Editing a minibinder against P2X purinoceptor 7

Target, from P2X purinoceptor 7: MIPPRNLDDENREDRLQGTETWCSCGHCTVMPTQRECLCCHEEAKIDRRRKKGSEQPTCITLKQGFQSVCLDPDVLEAAYYQFNQDYGDDITDDLINEQYRYIAYRQLVRWCWGYLGRHVRVVLPSCAVQRIRNEFPADGQYTEFLLPGED

Starting binder, a 63-residue minibinder: NIENMDPDEFAEHLDFALAFRGRFSPRQRARAAELIRRYRDSKEEFPEDVREYAEYVIERLEQ

Predicted structure:
Amino acid sequence: MIPPRNLDDENREDRLQGTETWCSCGHCTVMPTQRECLCCHEEAKIDRRRKKGSEQPTCITLKQGFQSVCLDPDVLEAAYYQFNQDYGDDITDDLINEQYRYIAYRQLVRWCWGYLGRHVRVVLPSCAVQRIRNEFPADGQYTEFLLPGED
Amino acid sequence: NIENMDPDEFAEHLDFALAFRGRFSPRQRARAAELIRRYRDSKEEFPEDVREYAEYVIERLEQ
């Protein structure tokens, strides 16, 4: 048998045109690159986590574990402090949405893979990325400053 | 605690420090760079890609 082809060979259709040819979960979105147009069903570690236990929703984002691990600000804050404690002071600082998203992406990887390897970069499914972005949106408006662009 | 990490856990700390360096105080930047150097120096050998990344992160922390 010919070795399995990578997704690029099977997906010569442009995924950037829409989700219909590649989304099985119903929650994907078109991403800036073809490689990022990924459904949670297409990543084995995430799909395995989706199917684990008695709750087997159509999308990883509908699993209660996803909500607890990736979307709960108290859980994300605790994860942040675990890393930050090595760097000293504390303080005051409430996390901002960019930091919540960063921690959430890493929490998803830990939940589905265990530890992220130092040289391995995983592409997260568009459905998971979009759900995290919807919970912790970018501050793309500059309404609070005279200058455009930055938060 | 950072000194006791395996290289994969250390790489996660590098990612964190790089991502959050703009919100670190000068003291936290110095502390982070110090801890990264201590881990680097506590290991006689570890993966070359992690070593290179650690040097990059130290450089960014000290800018």

The site combines a largely aromatic patch on the target (Tyr80, Phe83, Tyr87, Tyr102, Ile103) with basic residues (Arg106, Arg110, Arg118) and an acidic loop around Asp86. The binder lays its first helix across the patch and its second against Tyr87. All structures and outcomes here are computational predictions, and none comes from an assay. Each step edits the incumbent, the best design so far. Edited residues are the binder's, and the partners they touch are the target's.

The first step puts asparagine in place of Asp8, a first-helix residue salt-bridged to Arg118. The binder with this edit is predicted to match the incumbent, which stays. Asn8 only grazes Leu116, Gly117 and His119, so the bridge seems dispensable here.

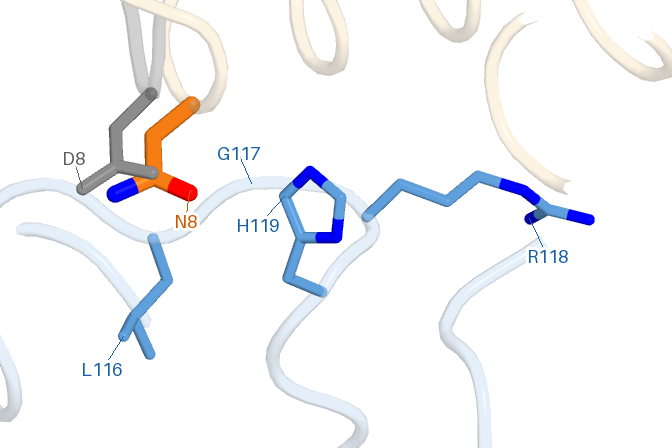
Asparagine in place of Asp8 near target Leu116, Gly117, Arg118 and His119, with the old side chain gray, the new one orange and target residues blue. These views use one predicted model apiece and draw its polar contacts as dashes; the description keeps to bonds found in a majority of the models.

Next come glycine in place of Asn1, tryptophan in place of Phe16 and phenylalanine in place of Tyr53. Asn1 brushes Asp86, and third-helix Tyr53 has no lasting partner. First-helix Phe16 packs against Tyr80, Phe83, Asn84 and Tyr87, and its backbone hydrogen-bonds to Tyr102. The variant's predicted affinity increases, and it becomes the incumbent. Trp16 lies against Ala79, Phe83, Tyr102, Ile103 and Arg106, while the binder's Ala17 and Phe24 gain Phe83 and Asp8 gains Tyr115. The larger ring may fill the patch better, but no edit is tested alone.

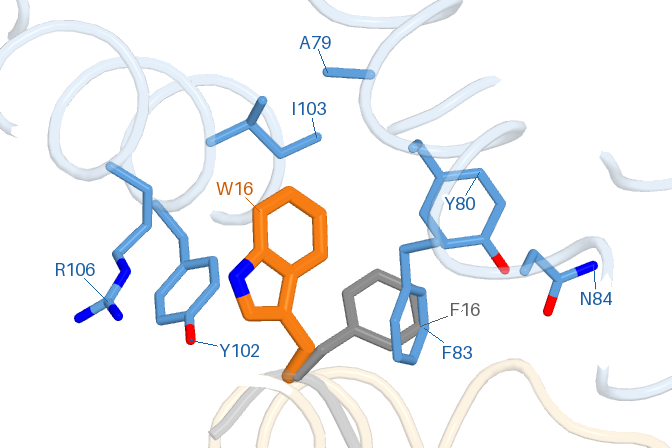
Tryptophan in place of Phe16 among target Ala79, Tyr80, Phe83, Tyr102, Ile103 and Arg106.

Let's talk about lysine in place of Asp6, asparagine in place of Asp15 and leucine in place of Phe20. Asp6, in the opening loop, skims Tyr115. In the first helix, Asp15 skims Tyr102 and Arg106, while Phe20 nestles among Tyr80, Phe83, Gln99, Tyr102 and Ile103. The edits badly hurt predicted binding and are dropped. No reliable pose emerges. Losing the ring is a plausible cause, as is removing acids near a basic surface.

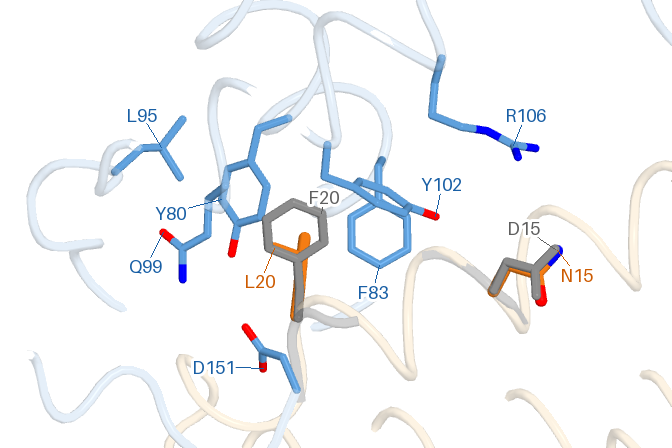
Leucine in place of Phe20 and asparagine in place of Asp15, laid onto the earlier pose near target Tyr80, Phe83, Tyr102 and Arg106.

The next edit is glutamine in place of Arg31, which reaches from the second helix to hydrogen-bond with the Asp86 backbone and rest on Tyr87. Predicted binding is worse than the incumbent's. Gln31 keeps the hydrogen bond but leaves Tyr87, suggesting that arginine's contact with the ring matters.

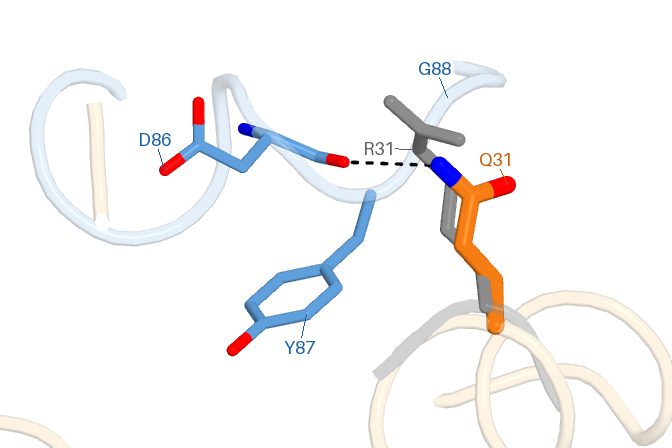
Glutamine in place of Arg31 beside target Asp86, Tyr87 and Gly88.

Now histidine goes in place of Arg21, a first-helix residue with no persistent partner. The predicted consequence for complex formation is little difference, and the incumbent stays. His21 finds no partner either, which probably explains the tolerance.

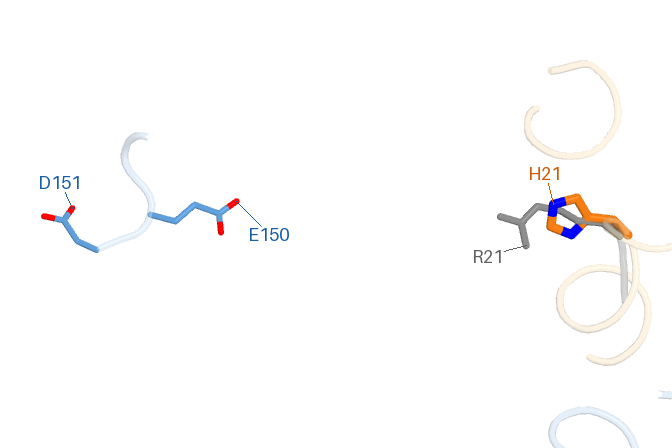
Histidine in place of Arg21, with target Glu150 and Asp151.

The following step combines asparagine in place of Asp8, tyrosine in place of Asp15 and valine in place of Ala32. Asp8 now lies along Tyr115, Gly117 and Arg118, with hydrogen bonds and its salt bridge. Asp15 skims Tyr102 and Arg106, and second-helix Ala32 sits against Tyr87. Predicted affinity is greatly diminished, and the complex cannot be modelled with confidence. Extra bulk at 15 or 32 may crowd the interface.

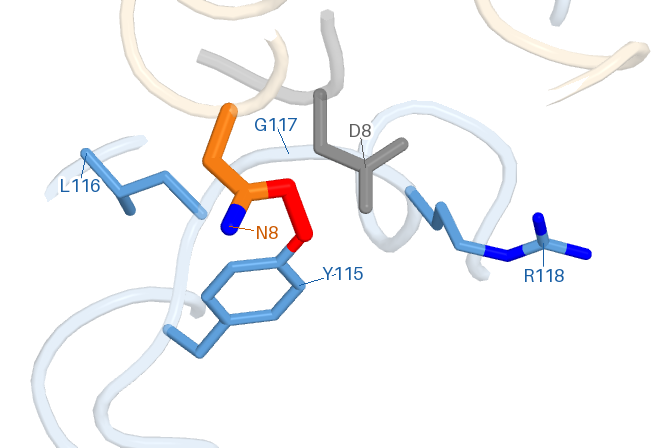
Asparagine in place of Asp8 beside target Tyr115, Leu116, Gly117 and Arg118.

Next are aspartate in place of Glu9, asparagine in place of Glu12 and leucine in place of Phe24. In the first helix, Glu9 packs on Tyr115 and hydrogen-bonds to it through its own backbone, while Glu12 pairs with Arg106 and Arg110. Phe24, in the loop that follows, leans on Phe83 and Tyr87. This binder is predicted to underperform the incumbent by far, with no dependable pose. Losing the charge at 12 or the ring at 24 could each be responsible.

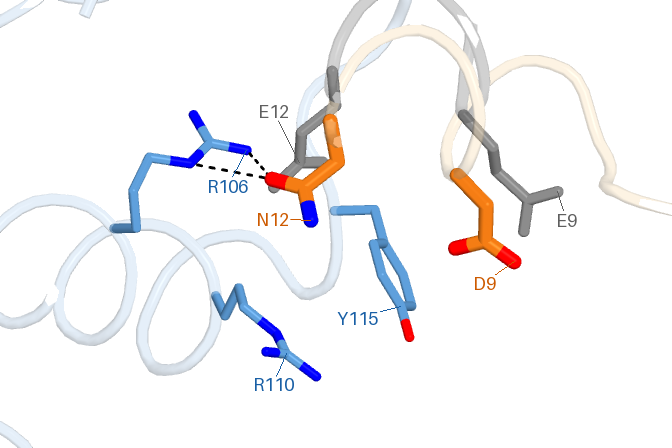
Asparagine in place of Glu12 and aspartate in place of Glu9, near target Arg106, Arg110 and Tyr115.

Another step puts tyrosine in place of Asp8, tryptophan in place of Glu9 and threonine in place of Glu12. These acids face Arg118, Tyr115 and the Arg106 and Arg110 pair, respectively. The variant's predicted affinity decreases sharply, and its placement is uncertain. Stripping negative charge while adding bulky rings probably suits this basic surface poorly.

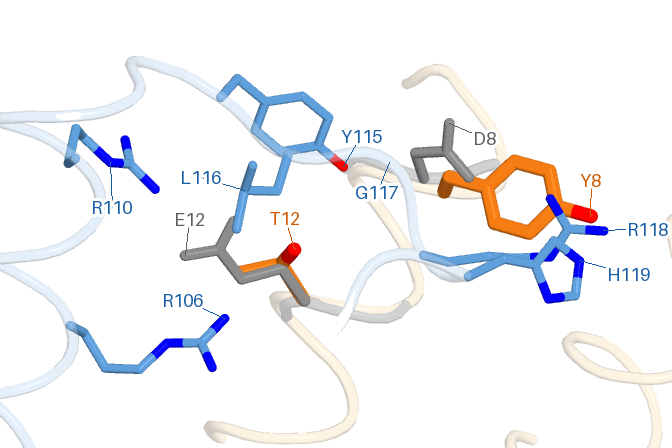
Tyrosine in place of Asp8 and threonine in place of Glu12, laid onto the earlier pose near target Arg106, Arg110, Tyr115 and Arg118.

Let's consider aspartate in place of Gly1, arginine in place of Glu9 and proline in place of Arg27. Gly1 grazes Asp86, Glu9 rests on Tyr115, and second-helix Arg27 grazes Asp89. The edits severely hurt predicted binding, leaving no trustworthy pose. Either new charge could be repelled by like charges on the target, and proline may distort the helix.

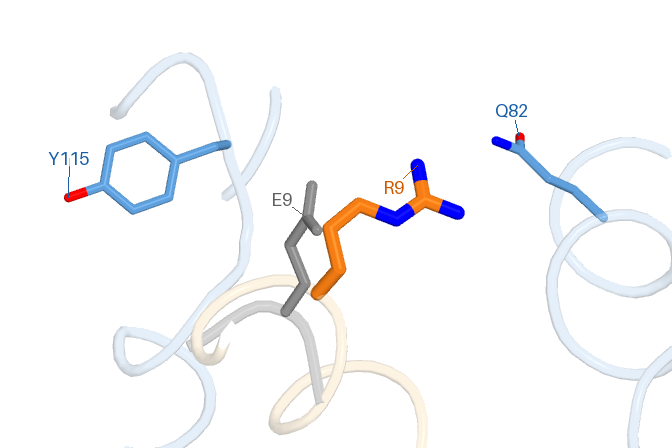
Arginine in place of Glu9, with target Gln82 and Tyr115.

Then comes isoleucine in place of Phe20, the ring enclosed by Tyr80, Phe83, Gln99, Tyr102 and Ile103. Predicted binding is far worse than the incumbent's, and the binder finds no convincing position. Since this edit stands alone, greasiness is evidently not enough: the pocket seems to need phenylalanine's size and flat shape.

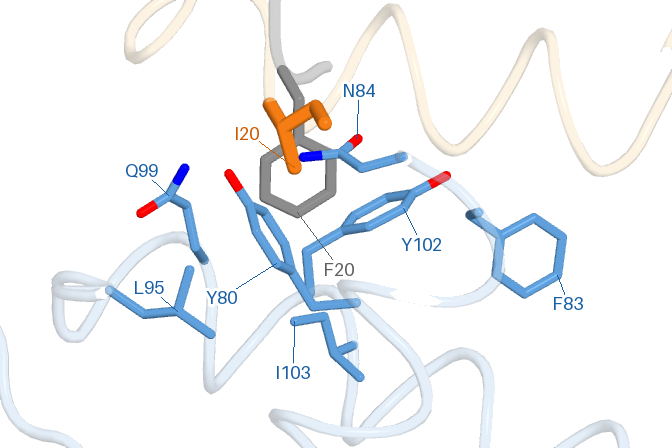
Isoleucine in place of Phe20 among target Tyr80, Phe83, Gln99, Tyr102 and Ile103.

Histidine now goes in place of Ile2, whose backbone hydrogen-bonds to Asp86 from the opening loop. The predicted consequence is a loss. His2 only brushes Asp86, and contacts shift along the first helix: Glu12 loses its bridge to Arg110, and Trp16 trades Tyr102 for Tyr80. Isoleucine may help seat this end of the binder.

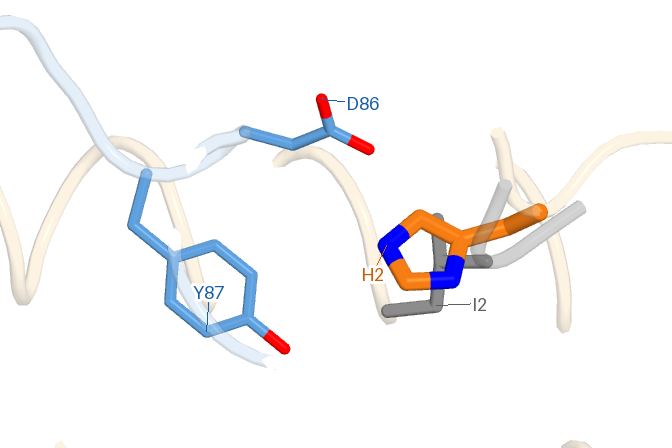
Histidine in place of Ile2 beside target Asp86 and Tyr87.

The next step brings asparagine in place of Asp8, tyrosine in place of Asp15 and tyrosine in place of Phe20. The old residues respectively bridge to Arg118, skim Tyr102 and Arg106, and fill the aromatic pocket. Predicted affinity is much diminished, with no credible pose. The pocket may lack room for a hydroxyl, but Tyr15, shared with an earlier setback, is also suspect.

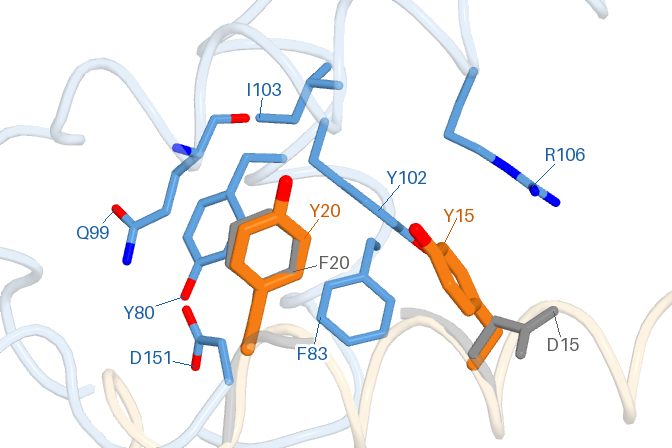
Tyrosines in place of Phe20 and Asp15, laid onto the earlier pose near target Tyr80, Phe83, Tyr102 and Arg106.

Asparagine in place of Asp8 is now tried alone, where the aspartate lies along Tyr115, Gly117 and Arg118 and bridges to the last. This binder is predicted to outbind the incumbent, and replaces it. Asn8 gives up Arg118 and packs against Tyr115 and Leu116, while the binder's Arg23 stops packing on Gln99. The contacts do not readily explain the gain. The same edit was neutral in the starting binder, so its value seems to depend on context, and the setbacks that included it probably arose from the accompanying edits.

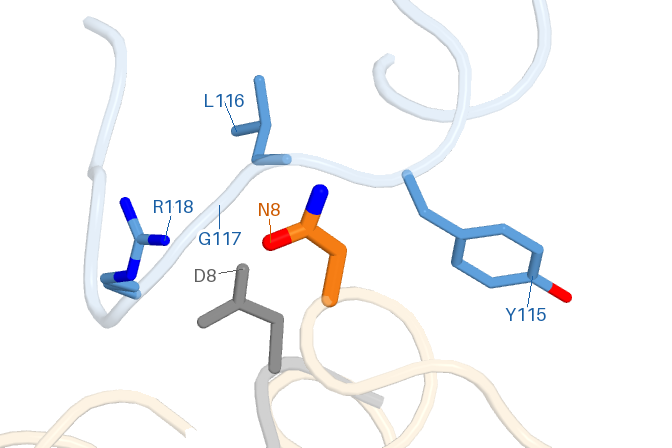
Asparagine in place of Asp8, with target Tyr115, Leu116, Gly117 and Arg118.

Next is lysine in place of Arg31, which holds both the Asp86 backbone and Tyr87. The variant's predicted affinity decreases steeply. Lys31 stays on Tyr87 but loses the hydrogen bond. The binder's Gln28 also loses its bond to the Asp89 backbone, Arg23 leaves Tyr80, and Trp16 trades Tyr102 for Tyr80. Glutamine and lysine each keep just one of arginine's roles, so its flat, hydrogen-bonding guanidinium appears to matter beyond its charge.

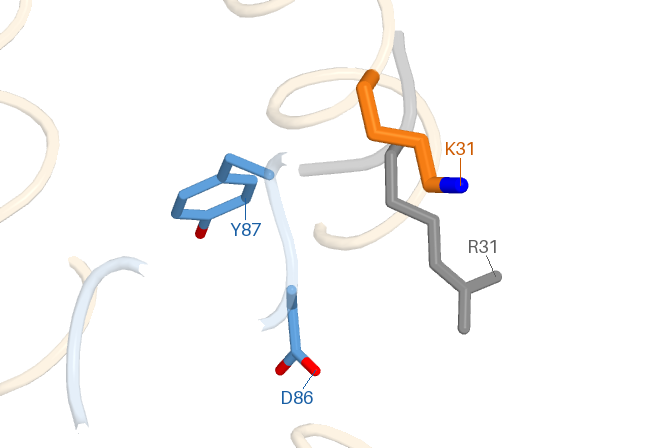
Lysine in place of Arg31 beside target Asp86 and Tyr87.

Let's turn to isoleucine in place of Phe24, the loop residue against Phe83 and Tyr87. It greatly hurts predicted binding, and no reliable pose remains. A branched aliphatic chain probably cannot reproduce ring-to-ring packing, which also fits the earlier variant carrying leucine here.

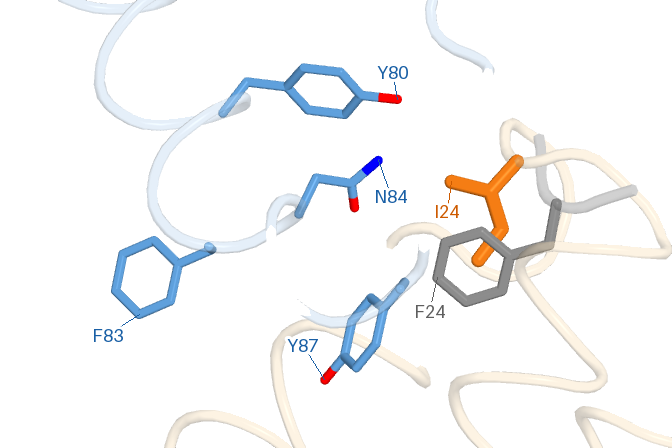
Isoleucine in place of Phe24 near target Tyr80, Phe83, Asn84 and Tyr87.

Proline then goes in place of Glu44, a loop residue with no lasting target contact. Predicted binding is better than the incumbent's, and the edit is kept. Pro44 has no partner either, though the binder's Asp15 now packs on Arg106 and Gln28 loses its bond to the Asp89 backbone. Proline may stiffen the loop, but the contacts leave the gain unexplained.

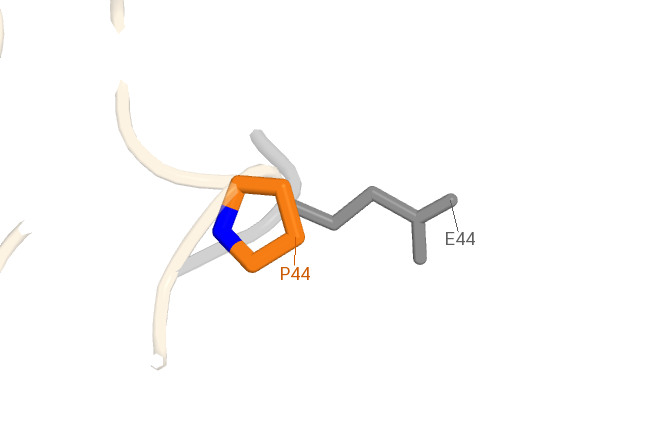
Proline in place of Glu44, with no target residue close enough to draw.

Now aspartate goes in place of Glu12, which in this incumbent bridges to Arg106 and packs on Tyr115. The predicted consequence is a gain, and the edit is carried forward. Asp12 keeps those contacts and also bridges to Arg110, as glutamate did in earlier designs, while the binder's Asp49 comes against Arg118. The shorter chain may hold the charge more steadily between the arginines.

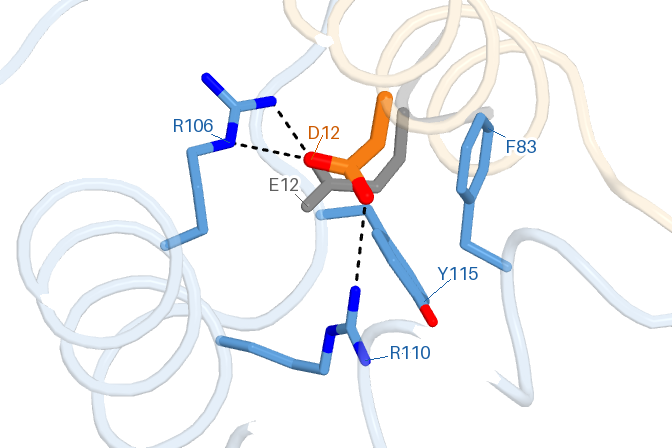
Aspartate in place of Glu12 among target Phe83, Arg106, Arg110 and Tyr115.

This variant is the overall best, carrying Gly1, Asn8, Asp12, Trp16, Pro44 and Phe53. It is predicted to bind far better than the starting binder, with a confidently modelled interface.

Final binder: GIENMDPNEFADHLDWALAFRGRFSPRQRARAAELIRRYRDSKPEFPEDVREFAEYVIERLEQ

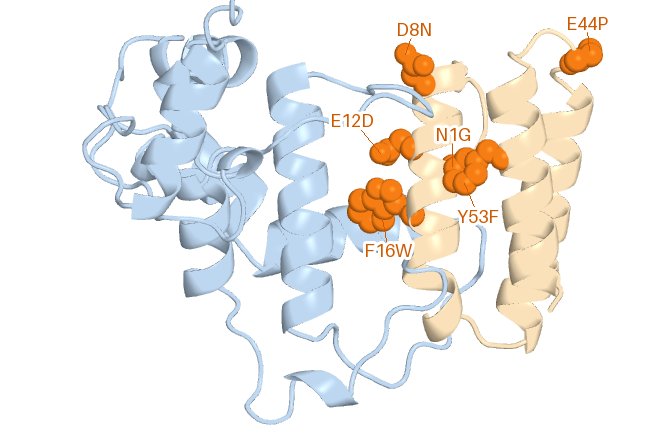
The whole final complex, with the target pale blue, the binder pale orange and side chains that differ from the start as orange spheres.

For the target's aromatic patch, the predictions favor phenylalanine at binder positions 20 and 24. Tryptophan at 16 fits alongside them, though its own contribution is never isolated. They favor arginine at 31 to engage both Asp86 and Tyr87, and a short acid at 12 for Arg106 and Arg110. Neutral asparagine at 8 suits the Tyr115 loop, and isoleucine at 2 and proline at 44 fare better than the alternatives tried. They disfavor trading the rings for aliphatic chains, and replacing Arg31 even with lysine. Changes to Glu9 and Asp15 appear only in combinations that fare badly, so keeping those acids is the cautious choice.